The surface that this nanobody covers on Paenibacillus thioredoxin is built from β-strands, with loops and helices around them. It mixes hydrophobic side chains with positively charged ones.

The target's sequence: MAIQAIEEEEWLQLSRIGHGWDAVLFTTPLCGTCKVAERMLEVADAAGVTATLYRINLNFAPMLREQWRIESVPCLALVHRGKLVRKEYAMRSVDHVFRLLRELP

The starting nanobody: QVQLQESGGGLVQAGGSLRLSCAASGSSSTLLLADWDRQAPGKQRELVATIDDLGSTDYADSVKGRFTISRDNAKNTVYLQMNSLKPEDTAVYYCNAILEDGDGFLHEYWGQGTQVTVSS

Backbone model:
């Protein structure tokens, strides 16, 4: 499934109990490195990952920004059962992103 | 080798209390996420409580106000305090945890389960 653009309010209302992993990419509109990160995630998704992939505009996500302590963009948040497990700011390469997502338990 | 060891289950009268413990051994890594699930005979396993490494918690509606999950990072142990127990709480309770190993990969572990029986 392609990366889903979603707003913070909708994210907060989704049930996560009993499901696997979500990966949430935080971006802003004026962020060139965010476009690169989104492309890497799309390529990794096409290569086969099981996590559900979302993108959230951090400018309109003040609750998640504070709760998850998101300090910069791009940020890839790995979420399990609705709880943040890991934040990744350094995407480095498609191979790194794919490995990060492929090896989720 | 990481293992999760549950303790604290048993038989208790309705209205009573129990405290479950889940100790992670074989790793110095902090628990990134820890859960308690339960399964009653003939029913699907359900999430009861969860706690992340920042201490943020969530609970199933059926246990809110009665159960409290907490953690002691120095002991790598997660607790479930169960108060005002009801016969409907009778189940096998399972600890689940996610840890990061030394090369940065995430691993999920389950305990063997501990029986909680609440009598009328």
């Amino acid at each position: 499934m392609a990366i889903q653009a979603i707003e913070e309010e909708e994210w907060l209302q989704l049930s996560r109990i009993g499901h696997g992993w979500d990966a949430v990419l935080f971006t802003t509109p004026l962020c060139g490195t965010c476009k690169v990160a989104e492309r890497m995630l799309e390529v990794a998704d096409a290569a086969g990952v099981t996590a559900t992939l979302y993108r959230i505009n951090l400018n309109f996500a003040p609750m998640l920004r504070e709760q998850w302590r998101i300090e910069s963009v791009p940020c890839l948040a790995l979420v399990h059962r609705g709880k943040l497990v890991r934040k990744e700011y350094a995407m480095r390469s498609v191979d790194h992103v794919f490995r990060l997502l492929r090896e989720l338990p | 080798q990481v293992q999760l060891q549950e303790s604290g289950g048993g038989l208790v009268q309705a209205g009573g209390s129990l405290r479950l413990s889940c100790a992670a051994s074989g790793s110095s890594s902090t628990l990134l996420l820890a859960d308690w699930d339960r399964q009653a005979p003939g029913k699907q396993r359900e999430l009861v409580a969860t706690i992340d490494d920042l201490g943020s918690t969530d609970y199933a509606d059926s246990v809110k106000g009665r159960f409290t999950i907490s953690r002691d990072n120095a002991k790598n142990t997660v607790y479930l305090q169960m108060n005002s127990l009801k016969p409907e709480d009778t189940a096998v309770y399972y600890c689940n945890a996610i840890l990061e190993d030394g090369d940065g990969f995430l691993h999920e572990y389950w305990g063997q389960g501990t029986q909680v029986t609440v009598s009328s």

Numbering runs sequentially along each chain, without an antibody scheme. At the outset, the binder's CDR1 lies against target H80, R81, K83 and V85, its CDR2 meets K83, and its CDR3 reaches residues including W21, R86 and P105. Every structure and outcome here is computed, and none is measured. Each round alters the current lead, the best design so far.

## Round 1: L32I and D58L

Binder L32 in CDR1 rests on target V85, while D58 in CDR2 grazes target K83. What follows when they become isoleucine and leucine?

Predicted affinity falls sharply, and the binder has no reliable placement. Either replacement could be responsible, and neither is kept.

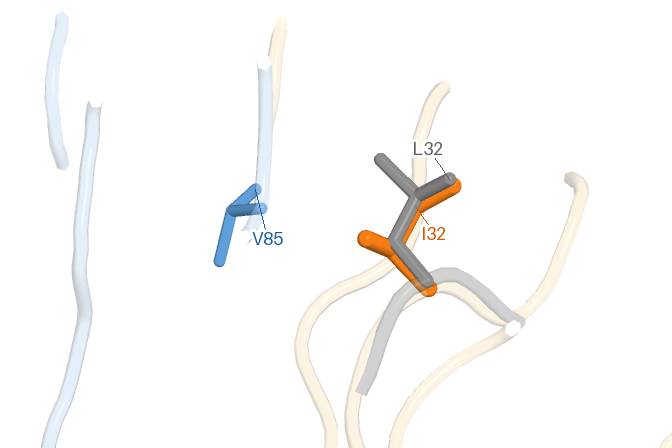
L32I beside target V85, with the old side chain gray, the new one orange and the target blue. Here and below, any dashes link polar atoms that lie close in one sampled model; the discussion ignores those that don't recur across predictions.

## Round 2: L32W

How does tryptophan, with its broad double ring, compare with binder L32 against target V85?

It brings a large predicted loss, with no dependable pose. The space beside V85 may be too small for it.

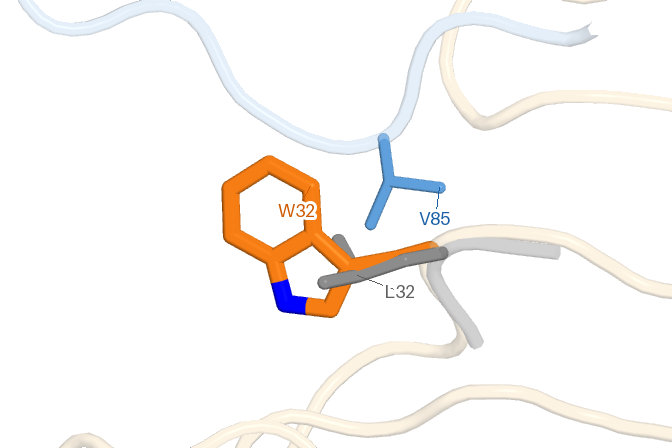
L32W next to target V85.

## Round 3: L32F

What about phenylalanine, a single ring, where binder L32 meets target V85?

Computed binding goes down, and the pose is uncertain. The loss is milder than with tryptophan, which is consistent with crowding.

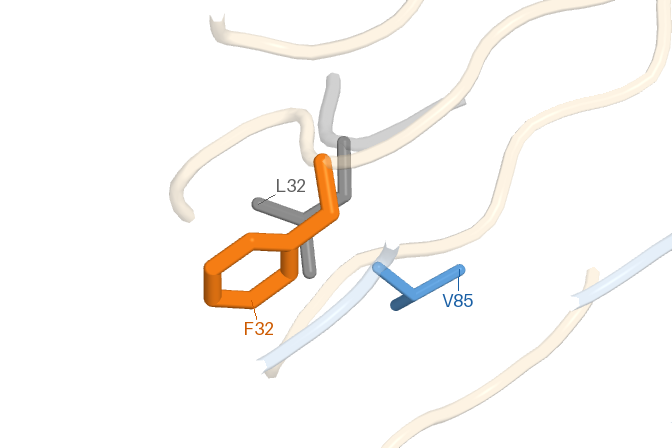
L32F with target V85.

## Round 4: T57Q

Binder T57 in CDR2 only brushes target K83. Does the longer glutamine change anything?

Predicted affinity stays about level, so the starting design remains the current lead. Q57 touches K83 just as lightly, suggesting that this side chain contributes little.

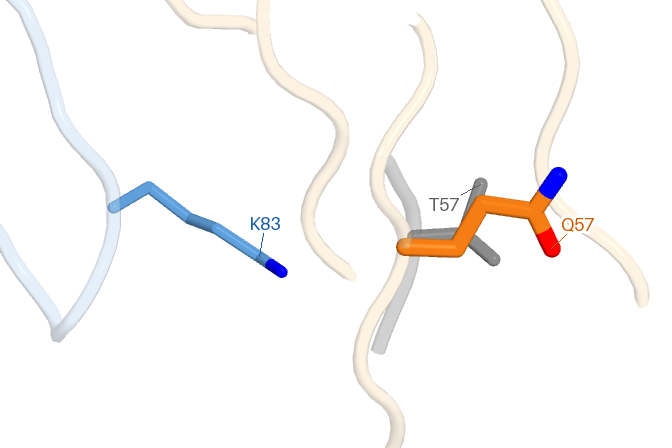
T57Q near target K83.

## Round 5: D35E and S56P

Binder D35 in CDR1 forms a salt bridge with target R81, and S56 in CDR2 hydrogen-bonds to target K83. What do glutamate and proline do in their places?

The modelled interface deteriorates badly, leaving no trustworthy pose. A longer acid could misalign the bridge, and proline removes a hydroxyl while constraining the backbone, but their effects cannot be separated.

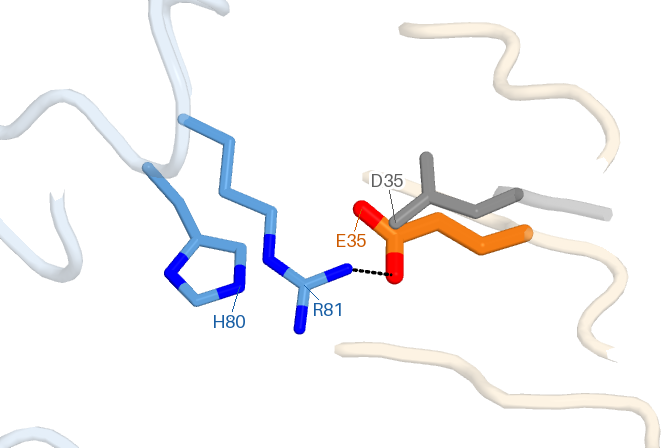
D35E with target H80 and R81.

## Round 6: L54N

Binder L54 in CDR2 skims target R69. Does it matter if it becomes the polar asparagine?

Computed binding is essentially unchanged, and leucine stays. N54 makes no lasting target contact, so the original light touch was probably worth little.

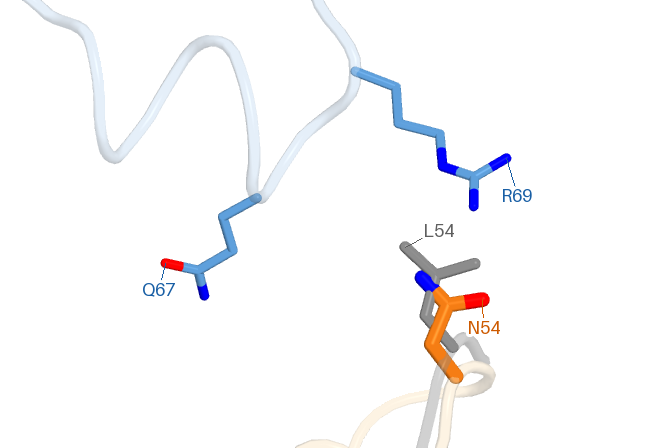
L54N near target Q67 and R69.

## Round 7: I98V and L106I

In CDR3, binder I98 lies against target W21 and H80, and binder L106 against W21, V85 and P105. How do two conservative replacements fare here?

The design is less likely to bind, by the model, and its placement is unclear. Valine's shorter reach or isoleucine's earlier branch may disturb a close fit around W21.

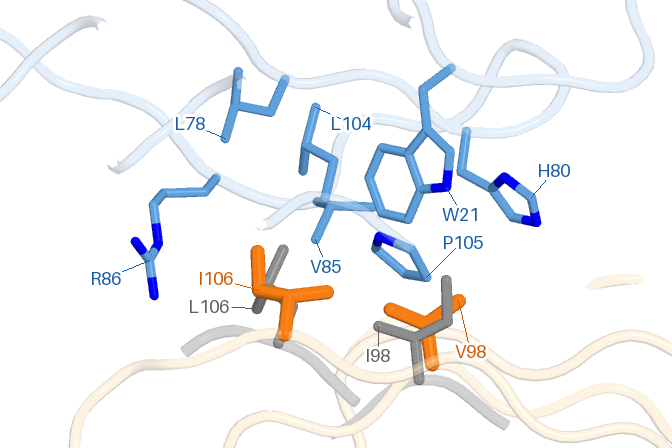
L106I and I98V among target W21, H80, V85 and P105.

## Round 8: S56W

What happens when tryptophan takes over from binder S56, the hydrogen-bond partner of target K83?

Predicted affinity falls. No reliable pose shows why, though the missing hydroxyl and added bulk are both plausible causes.

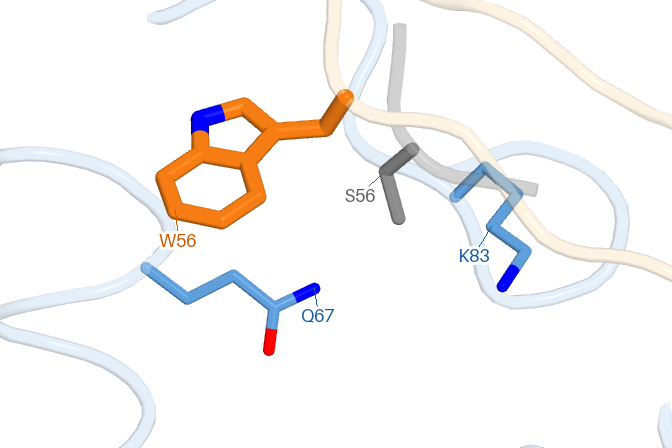
S56W with target Q67 and K83.

## Round 9: L32N

Binder L32 makes a hydrophobic contact with target V85. How does asparagine, similar in size but polar, compare?

It gives a predicted gain and enters the current lead. N32 still rests on V85 and also hydrogen-bonds to its backbone. That bond probably explains the gain: even a hydrophobic target residue has polar main-chain atoms for a compact amide to reach.

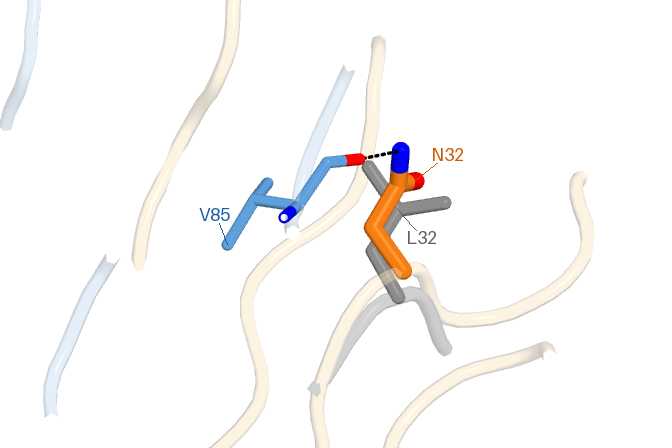
L32N beside target V85.

## Round 10: L54V and L106Y

Binder L54 now leans on target R69, while binder L106 sits among W21, V85 and P105. What comes of shrinking the first to valine and enlarging the second to tyrosine?

Computed binding goes down steeply, with no convincing pose. Tyrosine may overfill its site, although the pairing leaves each replacement's share unknown.

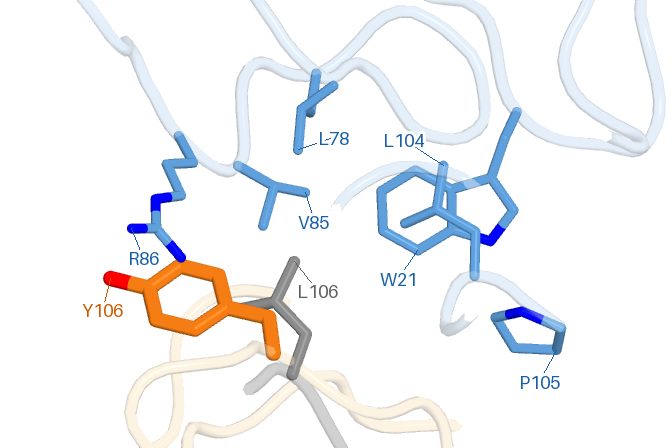
L106Y among target W21, V85, R86 and P105.

## Round 11: L54V

What does valine do on its own, where binder L54 leans on target R69?

The modelled interface deteriorates, so leucine stays. V54 scarcely reaches R69, probably because it is shorter. The loss is smaller than in round 10, suggesting that L106Y did harm of its own.

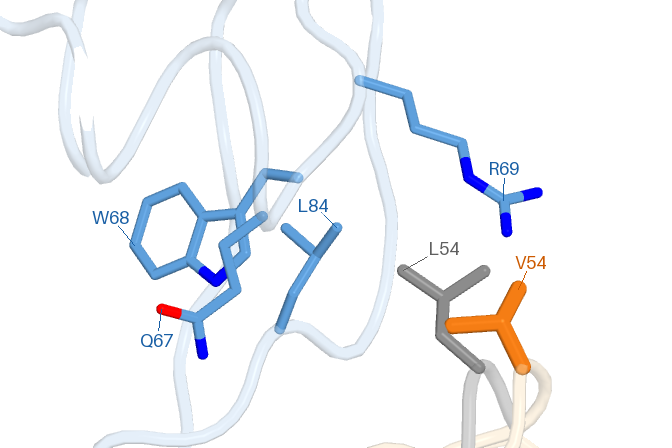
L54V with target Q67, W68, R69 and L84.

## Round 12: D53V

Binder D53 in CDR2 has no consistent contact with the target. What is the effect of trading its charge for valine?

Predicted affinity rises, and V53 joins N32 in the current lead. It nestles against target L84 and V85, a hydrophobic patch that likely suits valine better than aspartate. Elsewhere, binder L54 picks up target L84 and binder I98 picks up P105, while framework L47 loses target R81.

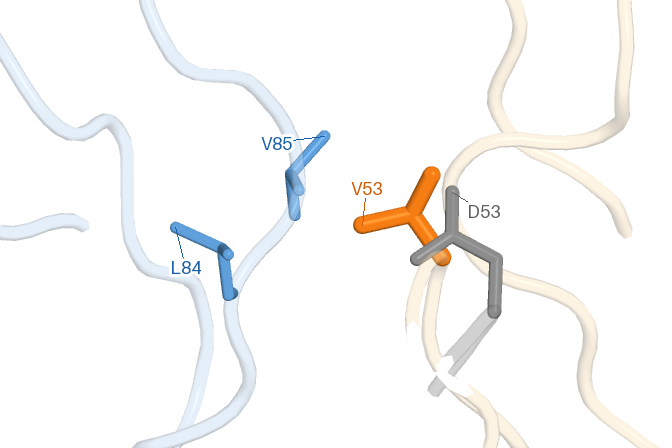
D53V beside target L84 and V85.

## Round 13: V53R

Binder V53 lies on target L84 and V85. How does a long, positively charged arginine fare there?

The result is a predicted loss. R53 finds no stable partner, and binder I98 loses target P105. With both charges trailing valine, the patch appears to prefer a compact nonpolar group.

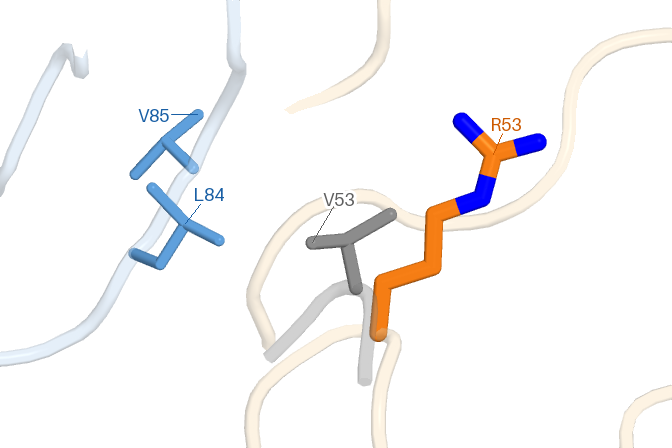
V53R with target L84 and V85.

## Round 14: D52L

Binder D52 in CDR2 sits against target K83. What happens when this aspartate becomes a hydrophobic leucine?

The design is far less likely to bind, by the model, and cannot be placed reliably. The acid may complement the nearby lysine or support the loop's shape, but the contacts do not settle this.

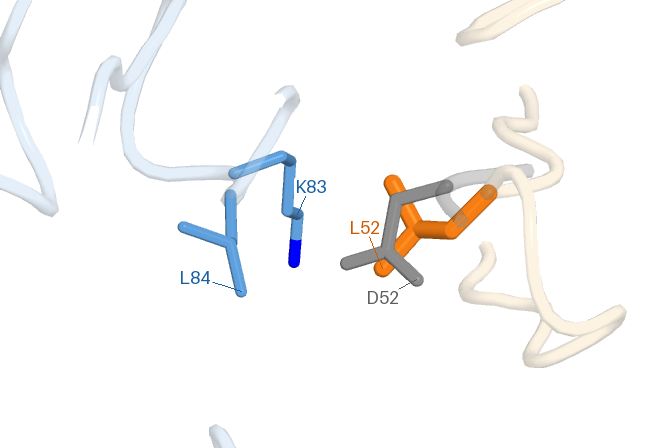
D52L near target K83 and L84.

## Round 15: L54V and S56N

Binder L54 now contacts target W68, R69 and L84, and binder S56 hydrogen-bonds to K83. What do valine and asparagine do together?

The modelled interface improves, and both enter the current lead. V54 touches R69 and L84 and hydrogen-bonds to R69 through its own backbone, while N56 bonds to the backbone of target Q67. Binder V53 gains a main-chain hydrogen bond with the L84 backbone, binder D52 shifts from K83 to L84, and binder I98 loses P105.

CDR2 seems to settle differently. L54V alone was a predicted loss, but that was before V53 arrived, so neither replacement can take sole credit.

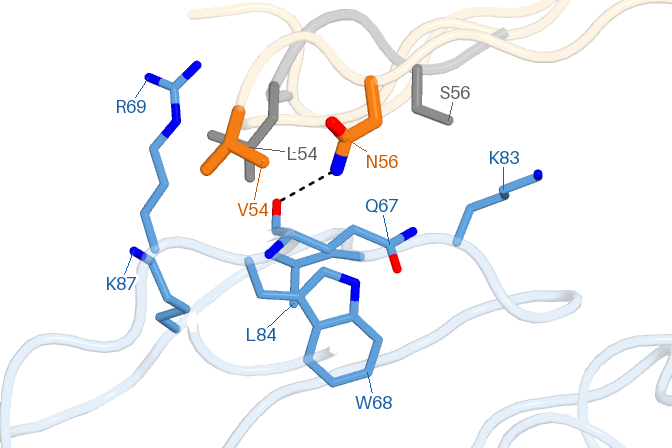
L54V and S56N with target Q67, R69, K83 and L84.

## Round 16: N32F

Binder N32 touches target V85 and hydrogen-bonds to its backbone. How does phenylalanine fare here now that CDR2 has changed?

Predicted affinity falls a long way, and asparagine stays. F32 still touches V85 but lacks the hydrogen bond. In CDR3, binder L106 loses V85, and F105 moves from target L100 to E103, so the ring's bulk may also unsettle other contacts.

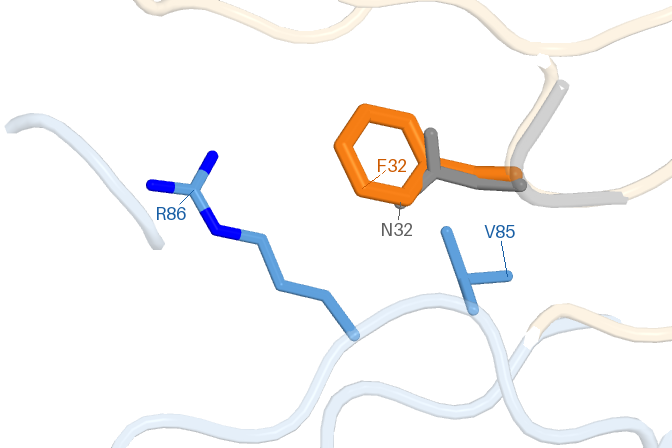
N32F beside target V85 and R86.

## What the predictions favor

The best design carries L32N, D53V, L54V and S56N. It shows a large predicted gain over the start, and its interface is modelled with confidence.

Its sequence: QVQLQESGGGLVQAGGSLRLSCAASGSSSTLNLADWDRQAPGKQRELVATIDVVGNTDYADSVKGRFTISRDNAKNTVYLQMNSLKPEDTAVYYCNAILEDGDGFLHEYWGQGTQVTVSS

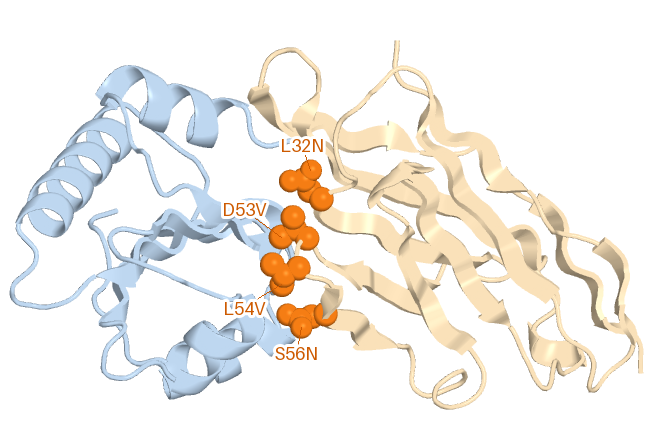
The final complex, with the target pale blue, the binder pale orange and the side chains that differ from the start as orange spheres.

The predictions favor compact residues that fit against the target strand at L84 and V85 and allow backbone hydrogen bonds. On the binder, that means asparagine at 32 and a small hydrophobe at 53. In that setting, valine at 54 paired with asparagine at 56 extends the hydrogen bonding to target R69 and Q67.

Binder acids answer the target's positive charges: D35 pairs with R81, D58 with K83 and E100 with R86. Hydrophobic binder residues L33, I98 and L106 cover the area around target W21, H80, V85 and P105, while F105 rests on helical R99 and L100. These positions were varied only in pairs or not at all, so their individual weights are uncertain.

The predictions disfavor aromatic rings at binder position 32, tryptophan at 56, charge at 53, leucine in place of D52 and probably tyrosine at 106. Even conservative replacements deserve care around target W21, and a replacement such as L54V is best judged together with its neighbors.